# Designing a minibinder against an RNA 2',3'-cyclic phosphodiesterase

The binder covers a surface of strands and loops on an RNA 2',3'-cyclic phosphodiesterase from Paenibacillaceae, where aromatic side chains lie among arginines and lysines. All structures and binding effects here come from prediction, not laboratory tests.

Target sequence: MSINEDKWRLFIAVPLPPEIKQKLETWCSEQKTRLDFKKWVHTEDYHITVQFLGDTAPGRLDELLAALTRAAKGIIGPLEMEATGIGTFGRPTSPSVLWAGVRGDVAGLESLHSRVTSENRALGFVPEERRFSPHITLARKFREGARLDPAALQTQPDFGRWTADRLVIYRTHMHKRPMYEAVGSALLT

Starting binder, with 65 residues and three helices: QEEEEDDDYFIDEFINIMMGASPKVQEKAWDLFDEVLSDDFTDESFYRMMRAVYKLEKEEAEENQ

Predicted complex (target, then binder):
Amino acid sequence: MSINEDKWRLFIAVPLPPEIKQKLETWCSEQKTRLDFKKWVHTEDYHITVQFLGDTAPGRLDELLAALTRAAKGIIGPLEMEATGIGTFGRPTSPSVLWAGVRGDVAGLESLHSRVTSENRALGFVPEERRFSPHITLARKFREGARLDPAALQTQPDFGRWTADRLVIYRTHMHKRPMYEAVGSALLT
Amino acid sequence: QEEEEDDDYFIDEFINIMMGASPKVQEKAWDLFDEVLSDDFTDESFYRMMRAVYKLEKEEAEENQ
Repeated sequence: MSINEDKWRLFIAVPLPPEIKQKLETWCSEQKTRLDFKKWVHTEDYHITVQFLGDTAPGRLDELLAALTRAAKGIIGPLEMEATGIGTFGRPTSPSVLWAGVRGDVAGLESLHSRVTSENRALGFVPEERRFSPHITLARKFREGARLDPAALQTQPDFGRWTADRLVIYRTHMHKRPMYEAVGSALLT
Repeated sequence: QEEEEDDDYFIDEFINIMMGASPKVQEKAWDLFDEVLSDDFTDESFYRMMRAVYKLEKEEAEENQ
């Protein structure tokens, strides 16, 4: 356990509205008896990650908020999004992550990711240089010794649509549930 | 074991990148990640692993030209 009070573990995300979070929670609660994941995400913690910032001095928050605001303005308005579909990532019979899919204005979301990473590169945050694959993590770490039945994933649920209107900077508290504290935001309008 | 959440942030970061990689790269990247998780896990060992994964992707891209 790292105890460094001078650093905050930060990431930037698109938050989800309560009605989408509730639909995700309801589906997950129904699945827990069939999908043997060890770690289910708290309802308040569902989100779409845009950029991981890592350990960051709290004194840098103001410049990050200014960068977030610049990334959110101009050519990108609110985005029409949809949460739908289910998948896993990792080894097929013992996946590391269960996720819900993201649809809708994915091109707009990709543009937003590009703007966010570009602004933060100027601040010395080296962005991940790979493809952006938006998703909503629902659970982690399938139980050792169990085997995921592929039939359990045949249902393709629709969790609904929403207008994404902001970006949030979250601080991760590794030992709390819910884990994520909003420490700043910017509107997309 | 109540300390299982310590690696969630890094797992999320690894997954966020790997979802876009080819199946071939994903398979090798999982082997590297398992090694990092089984050793003294640090920011440096994690990002060293991530650079090795980027190298695998570059090599695959060169093979496909």

Each trial mutates the working design, the best binder so far, and is compared with it.

## Helix 1 and the loop after it

Trial 1. Can the N16R variant out-bind the working design?

Prediction: No, it falls short. In helix 1, the binder's Asn16 rests against target Phe52. With arginine there, the binder cannot be placed reliably, perhaps because a long, positive side chain fits poorly on this basic surface.

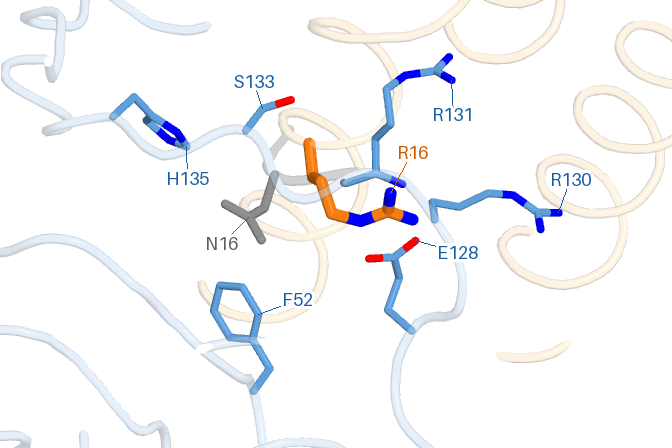
N16R laid onto the earlier pose near Phe52, Arg130 and His135, with the old side chain gray, the new one orange and target residues blue. Each close-up shows one of several predicted models, with close polar atoms joined by dashes; the text counts only contacts that most of the models share.

Trial 2. Should G20P go into the affinity-maturation round?

Prediction: Optional; binding seems unaffected. The binder's loop residue Gly20 makes a backbone hydrogen bond to target Arg131, whereas proline leans against that residue instead. The exchange may be even, and glycine stays for now.

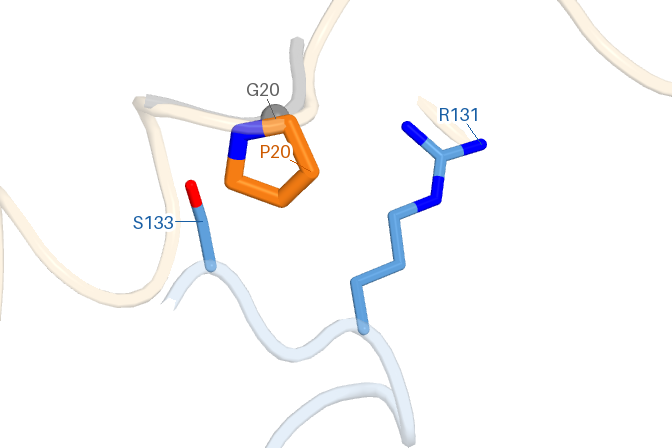
G20P beside target Arg131 and Ser133.

Trial 3. Is binding preserved, improved, or reduced following Y9Q?

Prediction: Reduced. The binder's Tyr9 touches target Arg9, Phe52 and Met174 and hydrogen-bonds to the backbone of Leu10 and Gly54. Glutamine leaves the pose uncertain, probably because it lacks the ring's reach and broad face.

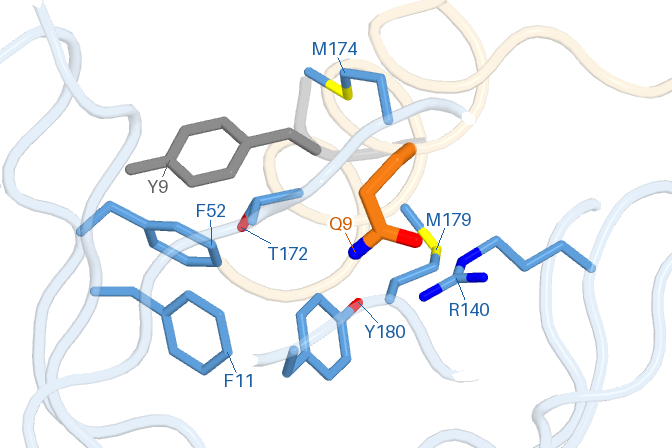
Y9Q laid onto the earlier pose near target Phe11, Phe52 and Met174.

## The Phe52 strand and the basic rim

Trial 4. Can N16H+D34E+A61E out-bind the working design?

Prediction: Yes, it can. The binder's His16 keeps the contact with target Phe52, adds Thr49, Val50 and Phe132, and hydrogen-bonds to the Val50 backbone. Glu34 in binder helix 2 retains the salt bridge to target Arg91. In helix 3, Glu61 pairs with target Arg130, where alanine had no lasting contact. Both new interactions look helpful, but their shares cannot be separated. All three mutations are kept.

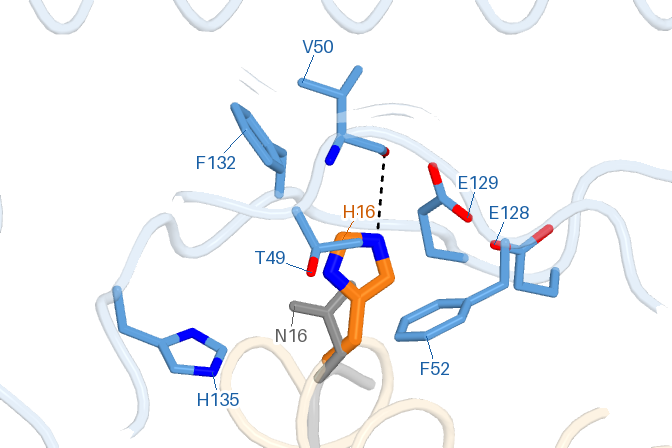
N16H among target Thr49, Val50, Phe52 and Phe132.

Trial 5. Should D43E go into the affinity-maturation round?

Prediction: Yes; it seems to boost binding. Either acid at this helix 3 position pairs with target Arg9 and lies near the like-charged Asp55. The binder's Tyr47 now also hydrogen-bonds to Arg9, so the longer glutamate may allow a better local arrangement. D43E joins the working design.

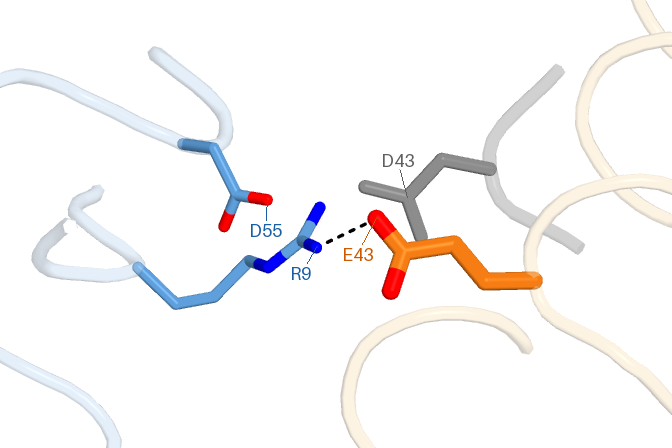
D43E near target Arg9 and Asp55.

## The contact face of helix 1

Trial 6. Is binding preserved, improved, or reduced following F10V+I15R+M19Q?

Prediction: Greatly reduced. The binder's Phe10 normally meets target Arg9 and Met174, while its Ile15 and Met19 cover the patch around target Phe89, Val97 and Trp99. No dependable pose remains. Lost nonpolar contact is a likely cause, though no single mutation can be blamed.

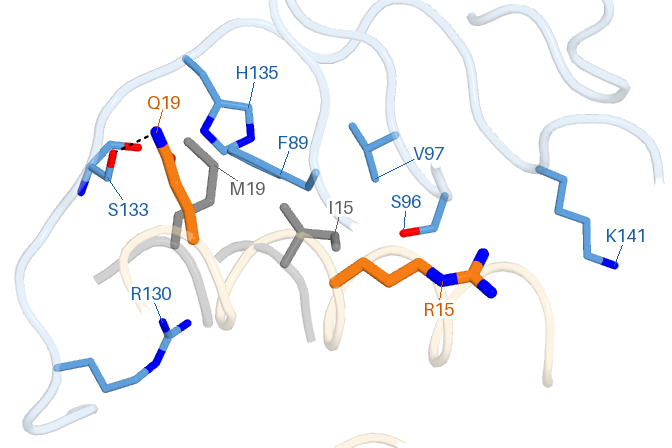
M19Q and I15R near target Phe89, Val97 and His135.

Trial 7. Can the I11L variant out-bind the working design?

Prediction: No, it ties. Both isomers lie against target Arg140 and Lys141, suggesting that the exact branching matters little here. The binder keeps Ile11.

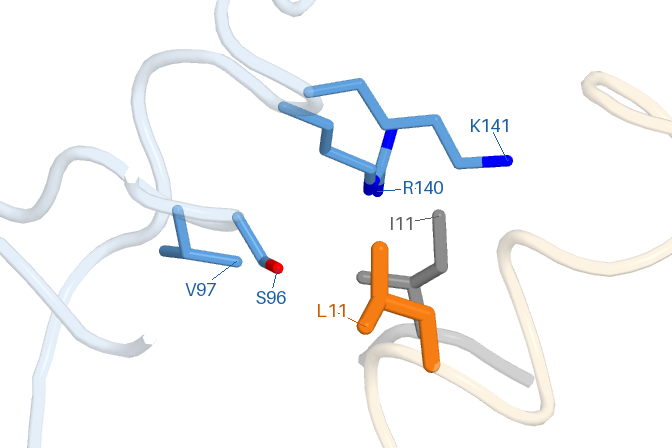
I11L beside target Arg140 and Lys141.

Trial 8. Should E2Q+Y9L+F10V go into the affinity-maturation round?

Prediction: No; it seems to undermine binding severely. The binder gives up the charge that pairs its Glu2 with target Lys38, along with both rings facing target Arg9 and Met174, and its placement becomes uncertain. Leucine also cannot supply tyrosine's side-chain hydrogen bonds. This agrees with Y9Q, although the other mutations may contribute.

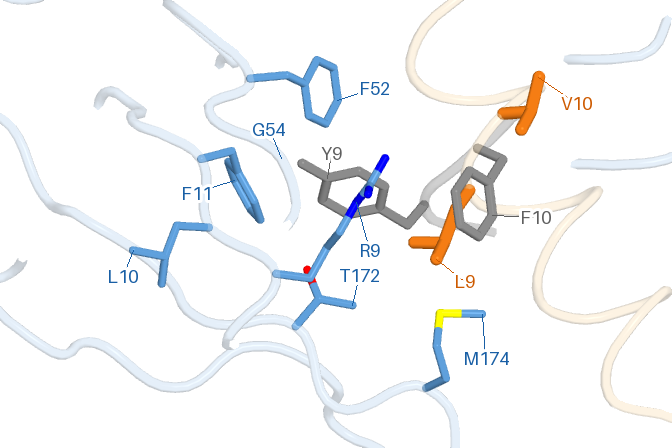
Y9L and F10V near target Arg9, Phe52 and Met174.

Trial 9. Is binding preserved, improved, or reduced following E13I?

Prediction: Preserved. Isoleucine touches target Phe52 just as glutamate does, so charge appears unnecessary at this position. Nearby contacts slip, including the hydrogen bond from binder Tyr9 to target Leu10, with no clear net cost. Glu13 stays.

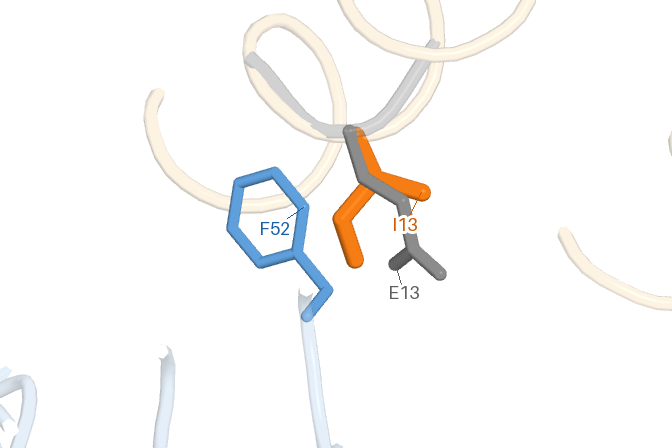
E13I beside target Phe52.

## Around Phe89 and Ser133

Trial 10. Can G20P+W30L out-bind the working design?

Prediction: Yes, it can. The binder's Gly20 by now only grazes target Arg131 and Ser133, whereas Pro20 rests on both and makes a backbone hydrogen bond to Arg131. In binder helix 2, Leu30 keeps tryptophan's contacts with target Phe89 and Gly90 but loses Arg91 and Ser96. Proline may steady the loop, or leucine may fit more easily. G20P alone tied on an earlier design, so the credit remains uncertain. Both are carried forward.

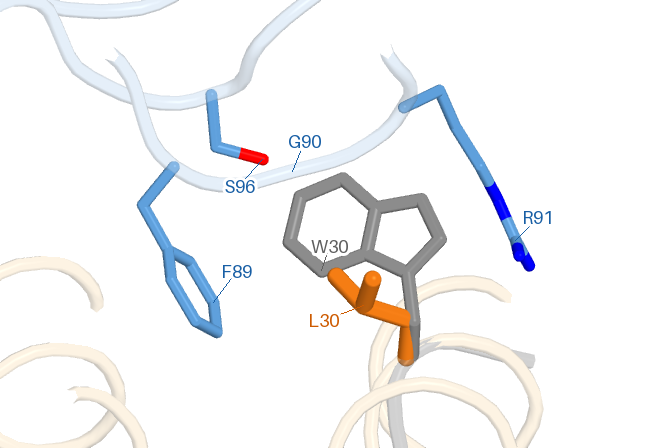
W30L near target Phe89, Gly90, Arg91 and Ser96.

Trial 11. Should I15V+M19R go into the affinity-maturation round?

Prediction: Optional; binding seems unaffected. The binder's Val15 still reaches target Phe89 and Val97. Its Arg19 loses Phe89, but stays against Trp99, Ser133 and His135 and hydrogen-bonds to Ser133 and the Pro134 backbone. These polar contacts may offset the lost packing. Neither mutation is adopted.

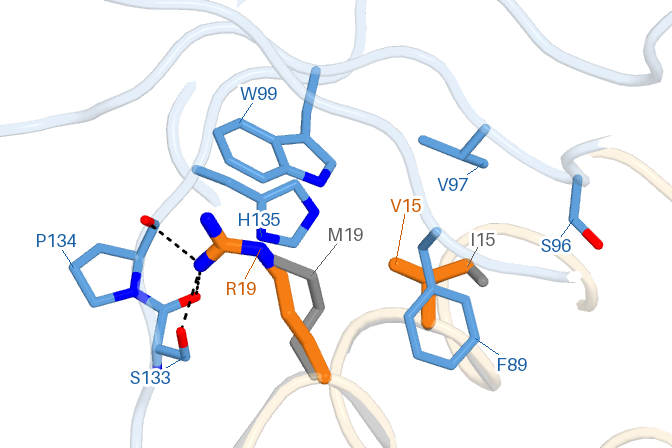
M19R and I15V near target Phe89, Val97, Trp99 and Ser133.

## The binder's acidic N-terminal stretch

Trial 12. Is binding preserved, improved, or reduced following E3D?

Prediction: Preserved. Neither acid at this loop position holds a lasting contact with the target, which probably explains the tie. The binder keeps Glu3.

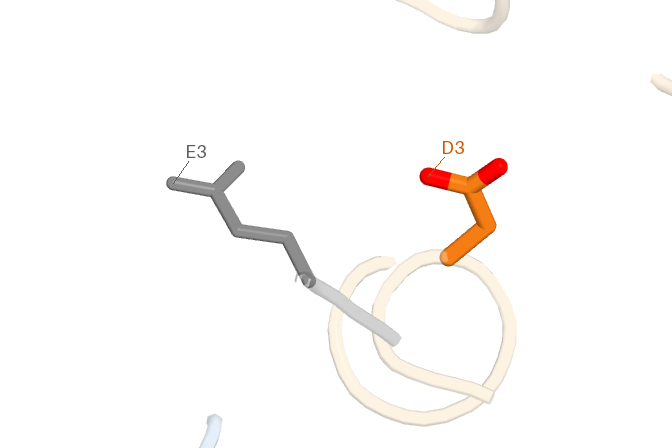
E3D with the old binder laid onto the new pose and no target residue close enough to draw.

Trial 13. Can D6E+D8Y+E61R out-bind the working design?

Prediction: No, it falls far short. The binder's Glu6 keeps target Met174 but loses His175. Its Tyr8 offers only packing where aspartate formed salt bridges to target Lys39, Arg140 and Arg177. Binder Arg61 puts like charge beside target Arg130, and binder Tyr9 loses its hydrogen bonds. Poorer charge matching is a plausible cause, though the mutations are not tested separately.

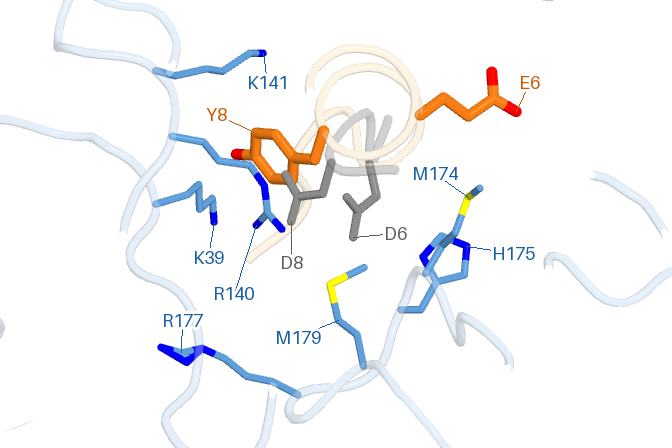
D8Y and D6E near target Lys39, Arg140, Met174 and Arg177.

Trial 14. Should D12L go into the affinity-maturation round?

Prediction: No; it seems to undermine binding badly. Leucine keeps aspartate's contact with target Phe52 but cannot form its salt bridge to Arg140. The binder's Asp8 also loses target Arg177 and Met179. Unlike its neighbor Glu13, binder Asp12 appears to need its charge.

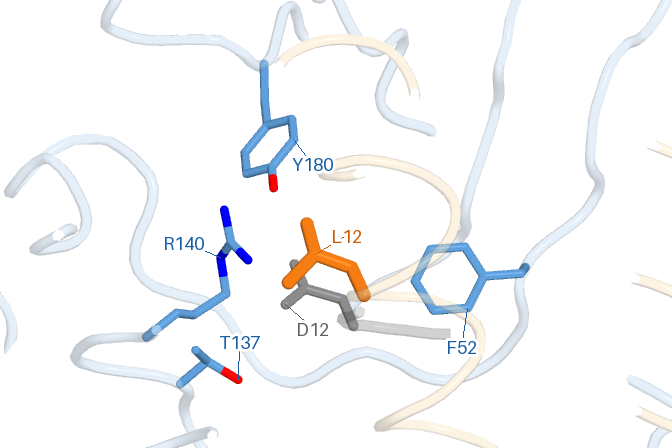
D12L near target Phe52 and Arg140.

## The Phe89 patch and the Arg130 loop

Trial 15. Is binding preserved, improved, or reduced following F14M+I15M?

Prediction: Reduced. Both binder methionines keep target Phe89, and Met15 extends beyond Val97 to Trp99 and His135. However, binder Asp8 loses target Arg177 and Met179, and binder Tyr9 loses Thr172. The flexible side chains may shift helix 1, but the contacts give no clear explanation.

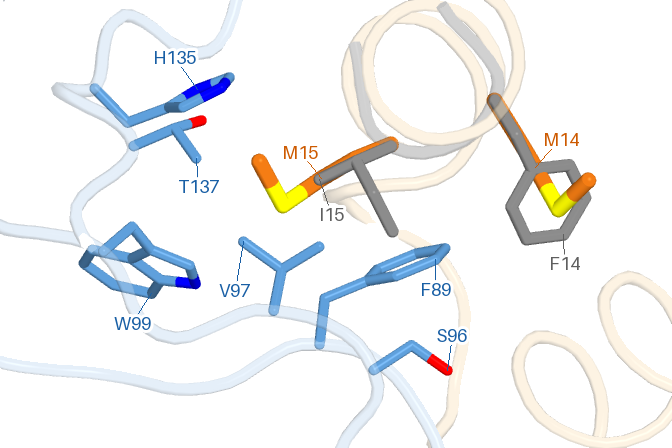
I15M and F14M near target Phe89, Val97, Trp99 and His135.

Trial 16. Can Q26E+E57R out-bind the working design?

Prediction: No, it falls short. In binder helix 2, Glu26 loses glutamine's contact with target Phe89. In helix 3, the previously unengaged position 57 now hydrogen-bonds to the target's Glu128 backbone, but brings positive charge close to Arg130. Either the lost contact or the repulsion could outweigh the new bond.

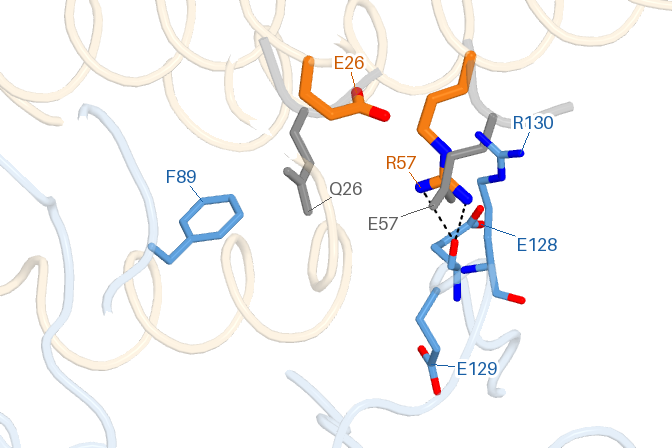
E57R and Q26E with target Phe89, Glu128 and Arg130.

## What this target wants from a binder

The best design comes from trial 10 and carries N16H+G20P+W30L+D34E+D43E+A61E. It is predicted to bind far better than the start, with a confidently modelled interface.

Final sequence: QEEEEDDDYFIDEFIHIMMPASPKVQEKALDLFEEVLSDDFTEESFYRMMRAVYKLEKEEEEENQ

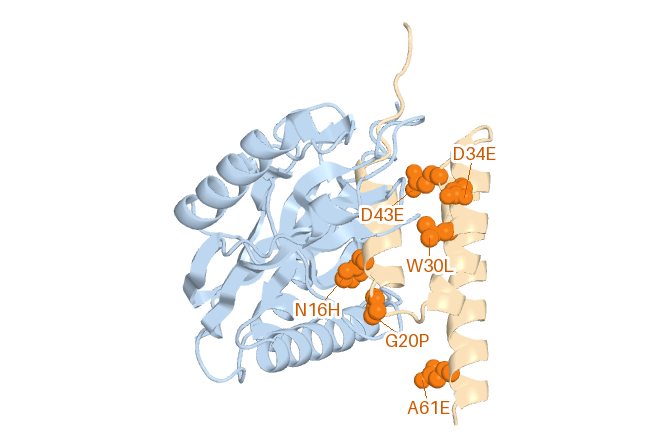
The final complex, with the target pale blue, the binder pale orange and side chains that differ from the start as orange spheres.

The predictions favor an interface carried by helix 1. Single mutations give the clearest support to binder Tyr9, with its ring and hydroxyl, and to binder Asp12, opposite target Arg140. Grouped mutations suggest keeping binder Phe10 beside Tyr9, His16 against target Val50 and Phe52, and Phe14 and a branched nonpolar residue at 15 against target Phe89. Binder Pro20 and Leu30 are favored as a pair.

Around this core, the predictions favor acids facing the target's basic residues: binder Asp8 by Lys39, Arg140 and Arg177, Glu43 by Arg9, and Glu61 by Arg130. Binder positions 3, 11 and 13 tolerate the substitutions tried, as does 19 with arginine alongside Val15.

They argue against replacing the binder's Tyr9, removing the charge from its Asp12, or placing arginine at its position 16, and less firmly against adding positive charge near target Arg130.